# Design review: a minibinder against an Actinomycetota nicotinamide-nucleotide amidohydrolase family protein

The starting design was a 76-residue minibinder that laid a strand and a helix against its target, a nicotinamide-nucleotide amidohydrolase family protein from Actinomycetota.

Target sequence: MQTAPELINALKQRGETVSTVESLTGGLLCASLTDVAGSSAVVRGGVVAYTIDAKRDVVAVDPALLREHGAVSAQVAVALADRILAIFGSTWALSTTGVAGPATQEGKPVGTVFVGVSGPYSEVLELHLEGDRYDIRQQTCQAAMELLLRALEYEREAVSLE

Starting design: MKTFTYEFDGKKYHIEVEFDDDGMVVVRAYQDDNEPISLQLLVPKNLDRNAEKREKAMEFAVERIKDWIEYFDENR

Folding the sequences together gives this model.
Amino acid sequence: MQTAPELINALKQRGETVSTVESLTGGLLCASLTDVAGSSAVVRGGVVAYTIDAKRDVVAVDPALLREHGAVSAQVAVALADRILAIFGSTWALSTTGVAGPATQEGKPVGTVFVGVSGPYSEVLELHLEGDRYDIRQQTCQAAMELLLRALEYEREAVSLE
Amino acid sequence: MKTFTYEFDGKKYHIEVEFDDDGMVVVRAYQDDNEPISLQLLVPKNLDRNAEKREKAMEFAVERIKDWIEYFDENR
Repeated sequence: MQTAPELINALKQRGETVSTVESLTGGLLCASLTDVAGSSAVVRGGVVAYTIDAKRDVVAVDPALLREHGAVSAQVAVALADRILAIFGSTWALSTTGVAGPATQEGKPVGTVFVGVSGPYSEVLELHLEGDRYDIRQQTCQAAMELLLRALEYEREAVSLE
Repeated sequence: MKTFTYEFDGKKYHIEVEFDDDGMVVVRAYQDDNEPISLQLLVPKNLDRNAEKREKAMEFAVERIKDWIEYFDENR
């Protein structure tokens, strides 16, 4: 996979770090990053917050957000990333939450995915992915890494809006 | 809410951009009746007092979603 080596290299050149918090991807995102030799220079770590209880109890996502929006939501994706950013003290944090299938979740169809990035600024990307459970989880990891890679490119402009 | 069309590689996308209740810029793109691509950009709350910053934030969000449209088109 070309995106993971490219992202690791970009973070190394910038002297920046990343952490992850994953739901539907079950640790695959962090594994994809750490597959790259030398990634320990930039990957601080990750958490798998697979269940709603883990998001509330381990990651300390505000229970009101979970009640109001559900775990598969832009709001929870942001909250997850913000919490993990603080926990690891990394420059950036990536979050994943969504419906890999085969069953729907929270009334949302299979393939509904939110990928969040937090750091100097925050973004959330909502996707409607096709394929089976494996395909959806793999595409989510790819989109998460791409989200951060593009965020590095646009960071200067995003920060100037503050 | 602002709306417009964006054309890439012969395909037409409808883009919607607005501020939500929390002051975040939300941009969405649709290709015909397909599921939306949605991008949320966190914008400082005090931008409500500065029309220039609000306009720049929406332009930035629109630029971001056009990049995502091109990415998904290339990877389909």

The binder's fourth strand paired with a target strand, S38 and Q40 making backbone hydrogen bonds to target E126 and V124. Its second helix set F60, R64, W68 and Y71 against the target helix bearing R150 and Y154. Nothing was assayed: the structures and all effects on binding were computed predictions.

1. E35V/E63D on the binder: predicted binding was flat against the starting design, which remained the incumbent. Valine at loop position 35 rested on target H128 as glutamate had, although binder P36 lost its packing there. In the second helix, aspartate still left a negative charge near target E157.

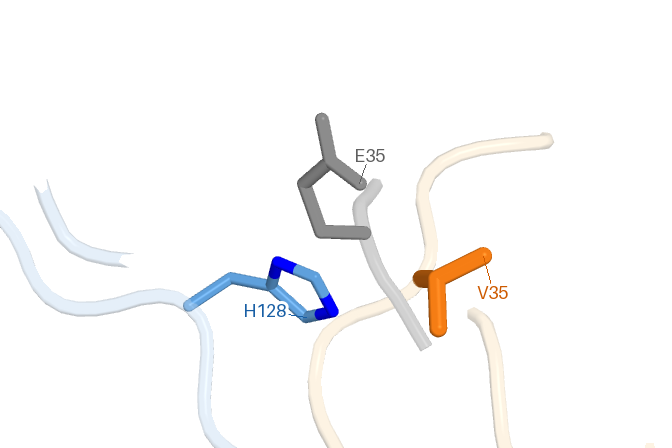
E35V beside target H128, with the old side chain gray, the new one orange and target residues blue. Only one of the repeated predictions is pictured each time, with dashes for its possible hydrogen bonds; a bond that most other predictions lack is treated as absent in the text.

2. The S38G variant, set against the incumbent, was predicted to be an equivalent binder. This strand position lost its backbone pairing with target E126, and binder E35 and D67 lost contacts with target H128 and R150. The contacts did not explain why this was tolerated.

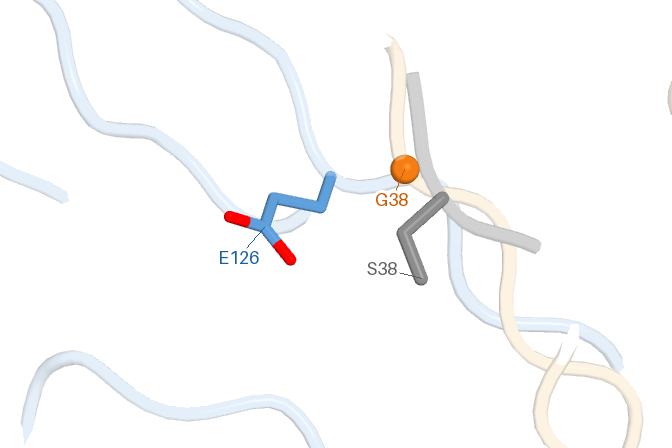
S38G beside target E126.

3. R64V/Y71N weakened predicted binding. Binder R64 had formed a salt bridge with target E123 and lain against R150 and Y154; valine held no lasting contact. Asparagine at 71 still touched target R150 but lost tyrosine's hydrogen bond to Q142 and packing on E146. Shortening either helix residue could have been responsible, and a new salt bridge from binder D67 to target R150 evidently did not compensate.

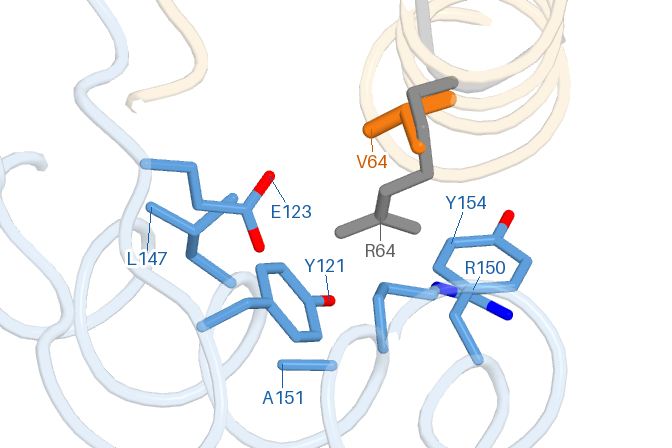
R64V with target E123, R150 and Y154.

4. Q40Y was likely a large improvement in modelled binding, and became the incumbent. Glutamine had offered only backbone pairing with target V124. Tyrosine kept that, packed against target A74, F114 and V124, and hydrogen-bonded to E126. Its ring and hydroxyl appeared to suit a hydrophobic patch with an acidic edge. Elsewhere, binder M24 reached target Q75, and binder K53 bonded to the backbone of target E162.

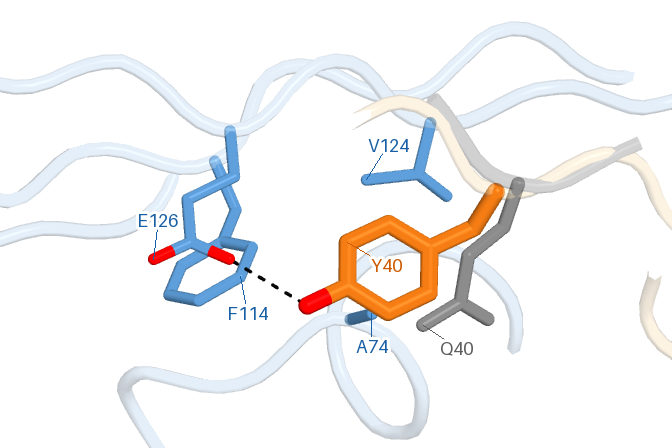
Q40Y with target A74, F114, V124 and E126.

5. R64F on the binder: predicted binding was sharply down against the incumbent. Arginine here had rested only on target Y154, while phenylalanine also reached L147 and R150. However, binder F60 lost target E157 and L161, and binder K53 lost its hydrogen bond. The rigid ring may have unseated the neighboring stretch of helix.

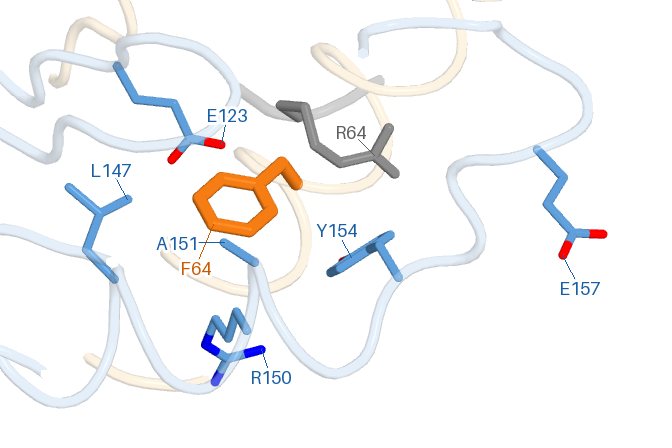
R64F with target L147, R150 and Y154.

6. The E35L/R64K variant was computed to bind as well as the incumbent and was not kept. Position 35 only grazed target H128 with either residue. Lysine at 64 traded packing on target Y154 for a hydrogen bond to Y121 and a salt bridge with E123, apparently an even exchange.

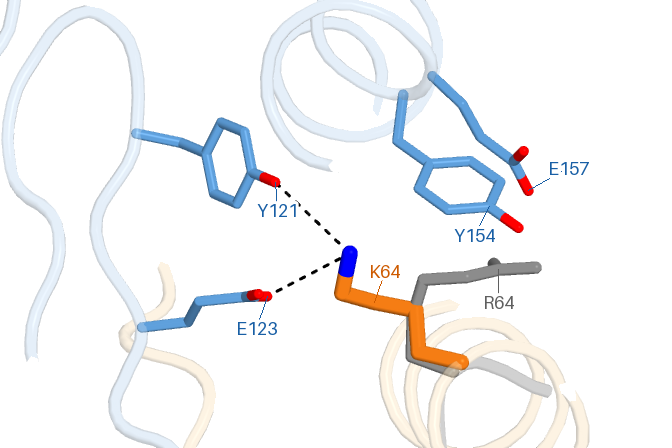
R64K with target Y121, E123 and Y154.

7. I37V/Y40L weakened modelled binding. Valine at 37 no longer reached target L127. Leucine at 40 touched target E123 but gave up all of tyrosine's contacts, backbone pairing included, and binder L42 lost its pairing with target S122. The strand seemed to have loosened, though neither swap could be singled out.

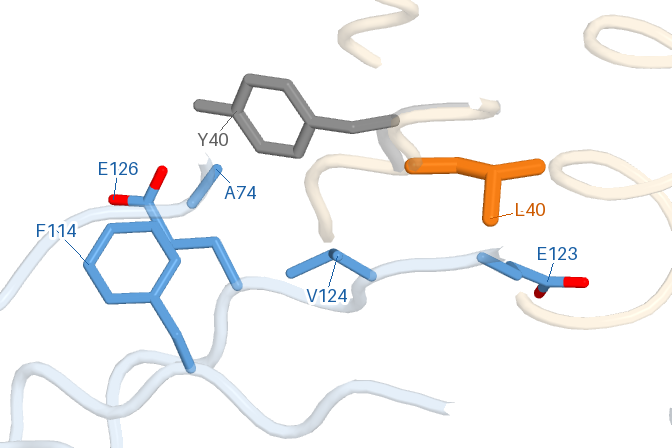
Y40L with target A74, F114, E123, V124 and E126.

8. D22N/I37N was likely a setback for predicted binding. Loop position 22 stayed at the fringe of target Q75. Asparagine at 37 remained against target L127 and added a hydrogen bond to the H128 backbone, but binder R28 lost its salt bridge with target E126. That loss, or the cost of placing an amide against leucine, may have outweighed the new bond.

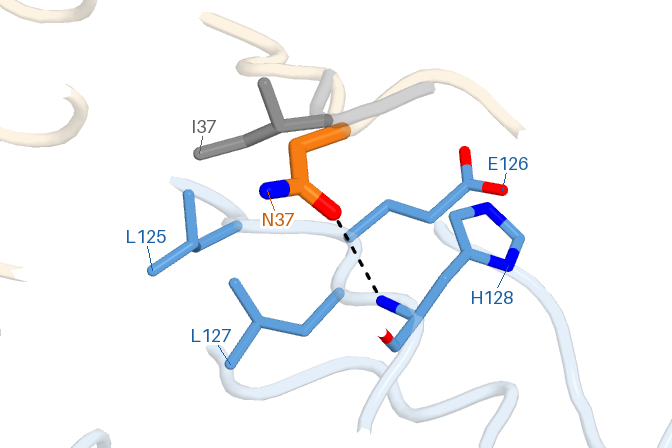
I37N with target E126, L127 and H128.

9. R64K on the binder: computed binding was level with the incumbent, so arginine stayed. Lysine kept the packing on target Y154, hydrogen-bonded to Y121 and paired with E123, while binder L39 lost contact with that glutamate. Either long, flexible, positive side chain seemed acceptable here.

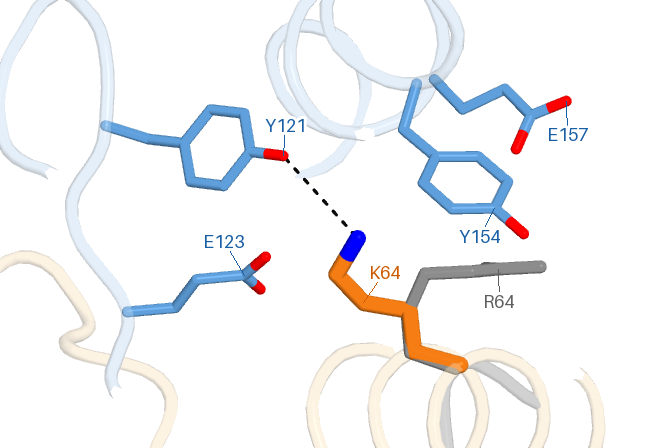
R64K with target Y121, E123, Y154 and E157.

10. The Y40M/D67E variant, set against the incumbent, was predicted to be a much weaker binder. Methionine retained the backbone pairing and touched target A74, but lost packing on F114 and V124 and the hydrogen bond to E126. Glutamate at helix position 67 preserved the hydrogen bond to target Y154 and added packing there. The missing tyrosine was the likelier cause, although it was not isolated.

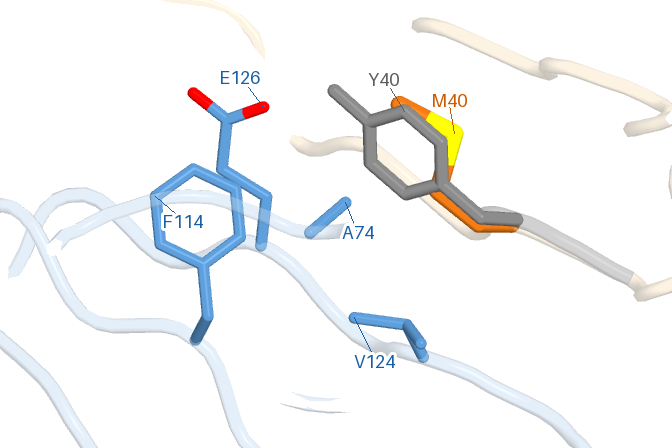
Y40M with target A74, F114, V124 and E126.

11. K56P/R64S greatly weakened predicted binding. Serine at 64 scarcely reached target Y154, where arginine had packed, and binder P44 left target E162. Position 56 merely brushed target L161 before and after, but proline lacks a backbone NH and may have distorted the second helix.

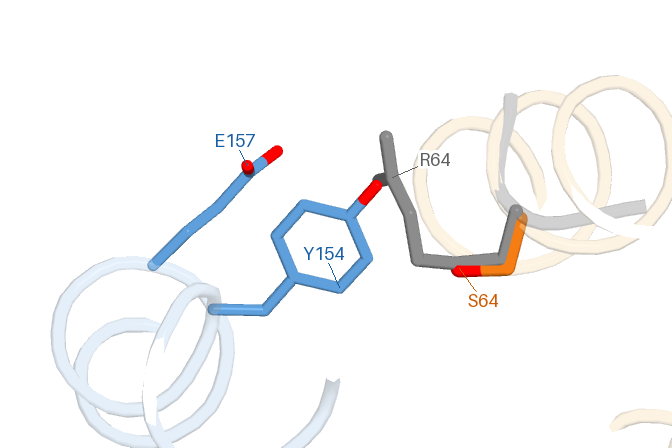
R64S with target Y154 and E157.

12. E35D/S38H was likely a setback in computed binding. Histidine kept serine's contacts with target E126 and added a hydrogen bond, but binder R28 lost its salt bridge to the same residue. Position 35, formerly just touching target H128, now put a negative charge near target E130. Repulsion there or competition for E126 could have explained the decline.

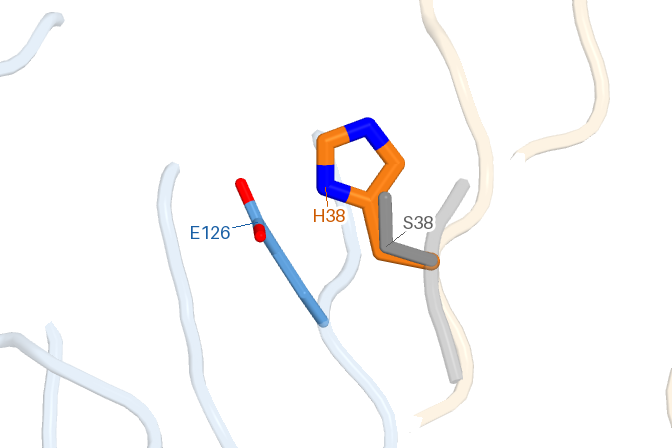
S38H beside target E126.

13. R28I/Y40R on the binder: predicted binding was far below the incumbent's. Isoleucine in the third strand removed the salt bridge to target E126. Arginine at 40 did not take it over and only skimmed target V124, losing tyrosine's packing and hydrogen bonds. A charged group probably suited that hydrophobic patch poorly, though both swaps removed contacts.

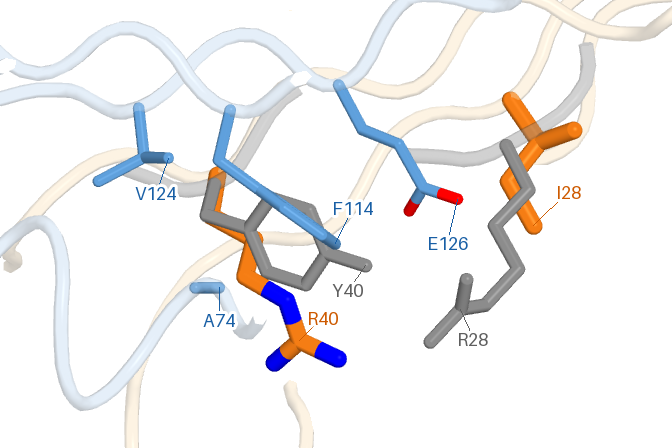
Y40R and R28I with target A74, F114, V124 and E126.

14. The L41R/W68Y variant was modelled as equivalent to the incumbent and was not carried forward. Position 41 exchanged packing on target Y121 for a hydrogen bond to the A158 backbone. Tyrosine at 68 kept target L125 but lost tryptophan's reach to E146, L147 and R150. New packing by binder K56 on target L161 and binder E63 on target Y154 may have helped offset this.

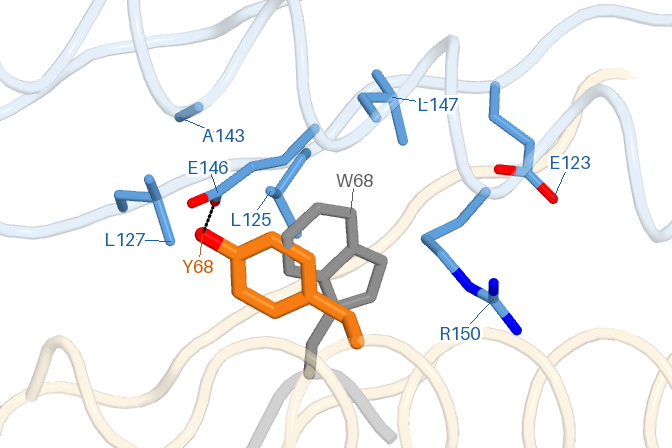
W68Y with target L125, E146, L147 and R150.

15. L42F/P44S improved predicted binding and joined Q40Y in the incumbent. In the loop after the fourth strand, phenylalanine retained leucine's packing and backbone pairing with target S122 and extended to V78, E123 and V124. Serine touched target E162 as proline had. The ring's wider coverage was a plausible cause, but replacing proline might also have let the loop settle.

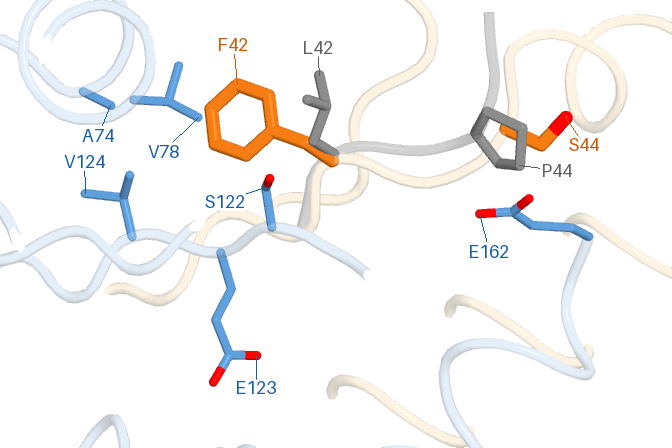
L42F and P44S with target V78, S122, E123, V124 and E162.

16. I37V was likely a large setback for predicted binding. Isoleucine had rested on target L127; valine, one carbon smaller, lost that contact and only grazed E126. Binder F42 also came away from target E123. Made alone, this swap suggested that side-chain reach mattered at 37.

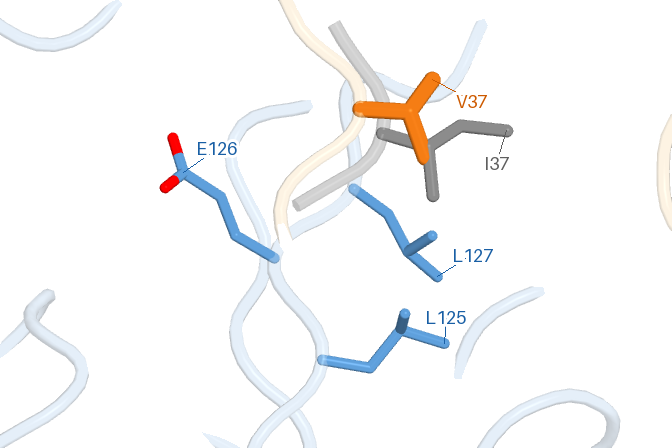
I37V with target L125, E126 and L127.

17. N46R/F60L on the binder: modelled binding was steeply down against the incumbent. Position 46, in the first helix, made no stable target contact either way. Phenylalanine at 60 had spanned target Y154, E157, A158 and L161, whereas leucine kept only L161; binder I37 and F42 also lost packing. Removal of the ring was the more visible explanation, though an indirect effect of N46R remained possible.

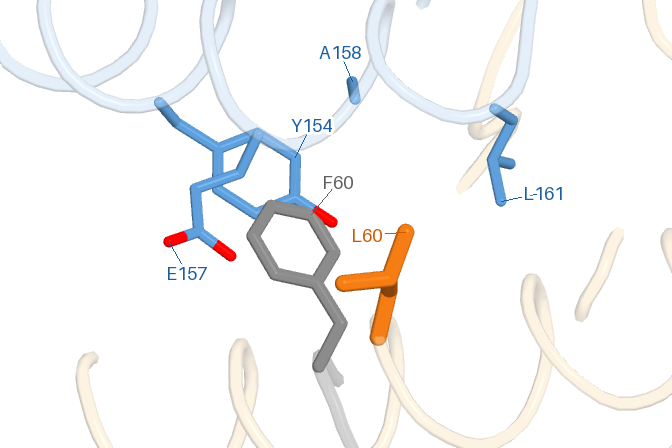
F60L with target Y154, E157, A158 and L161.

18. The L39H/S44H variant, set against the incumbent, was predicted to be a far weaker binder. Position 39 lost its packing on target E123 and L125, and position 44 moved from target E162 to S122. The whole binder shifted, separating its I37 from target L127 and unpairing its S38 from target E126. Either histidine could have driven the movement.

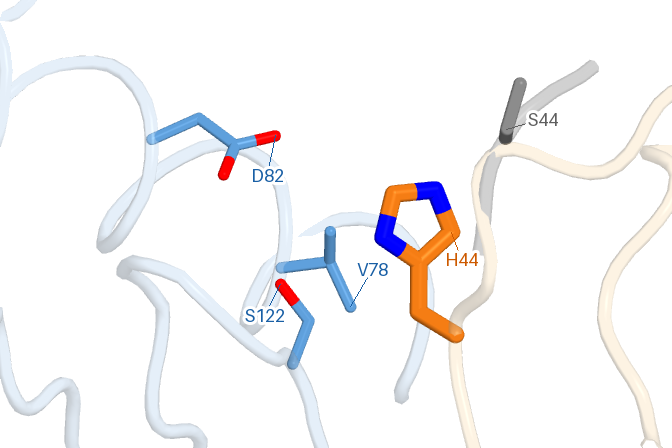
S44H with target V78, D82 and S122, the old binder superimposed on the new pose.

The best design overall was variant 15, carrying Q40Y/L42F/P44S. It was predicted to bind far better than the start, with a confidently modelled interface.

Final design: MKTFTYEFDGKKYHIEVEFDDDGMVVVRAYQDDNEPISLYLFVSKNLDRNAEKREKAMEFAVERIKDWIEYFDENR

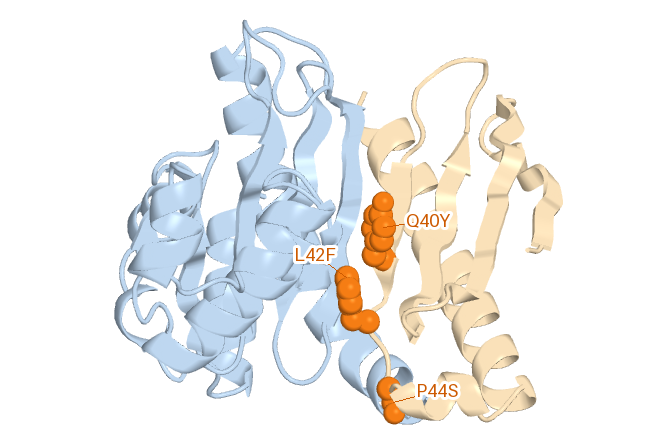
The final complex, with the target pale blue, the binder pale orange and side chains that differ from the start as orange spheres.

The predictions favored a binder strand paired along target S122 to E126, with large side chains covering the adjacent hydrophobic surface. That meant tyrosine at binder position 40, isoleucine at 37 against target L127, and phenylalanine at 42, tried only alongside serine at 44. Paired swaps also supported keeping binder L39, and binder R28 opposite target E126.

On the binder's second helix, they favored phenylalanine at 60 and arginine or lysine at 64, with less direct support for tyrosine at 71. Binder positions 35, 38, 41, 63 and 68 each tolerated some change. The predictions argued against trimming 37, replacing the rings at 40 or 60, and putting phenylalanine at 64. Less certainly, they disfavored short side chains at 64, proline within the helix, and histidines at 39 and 44.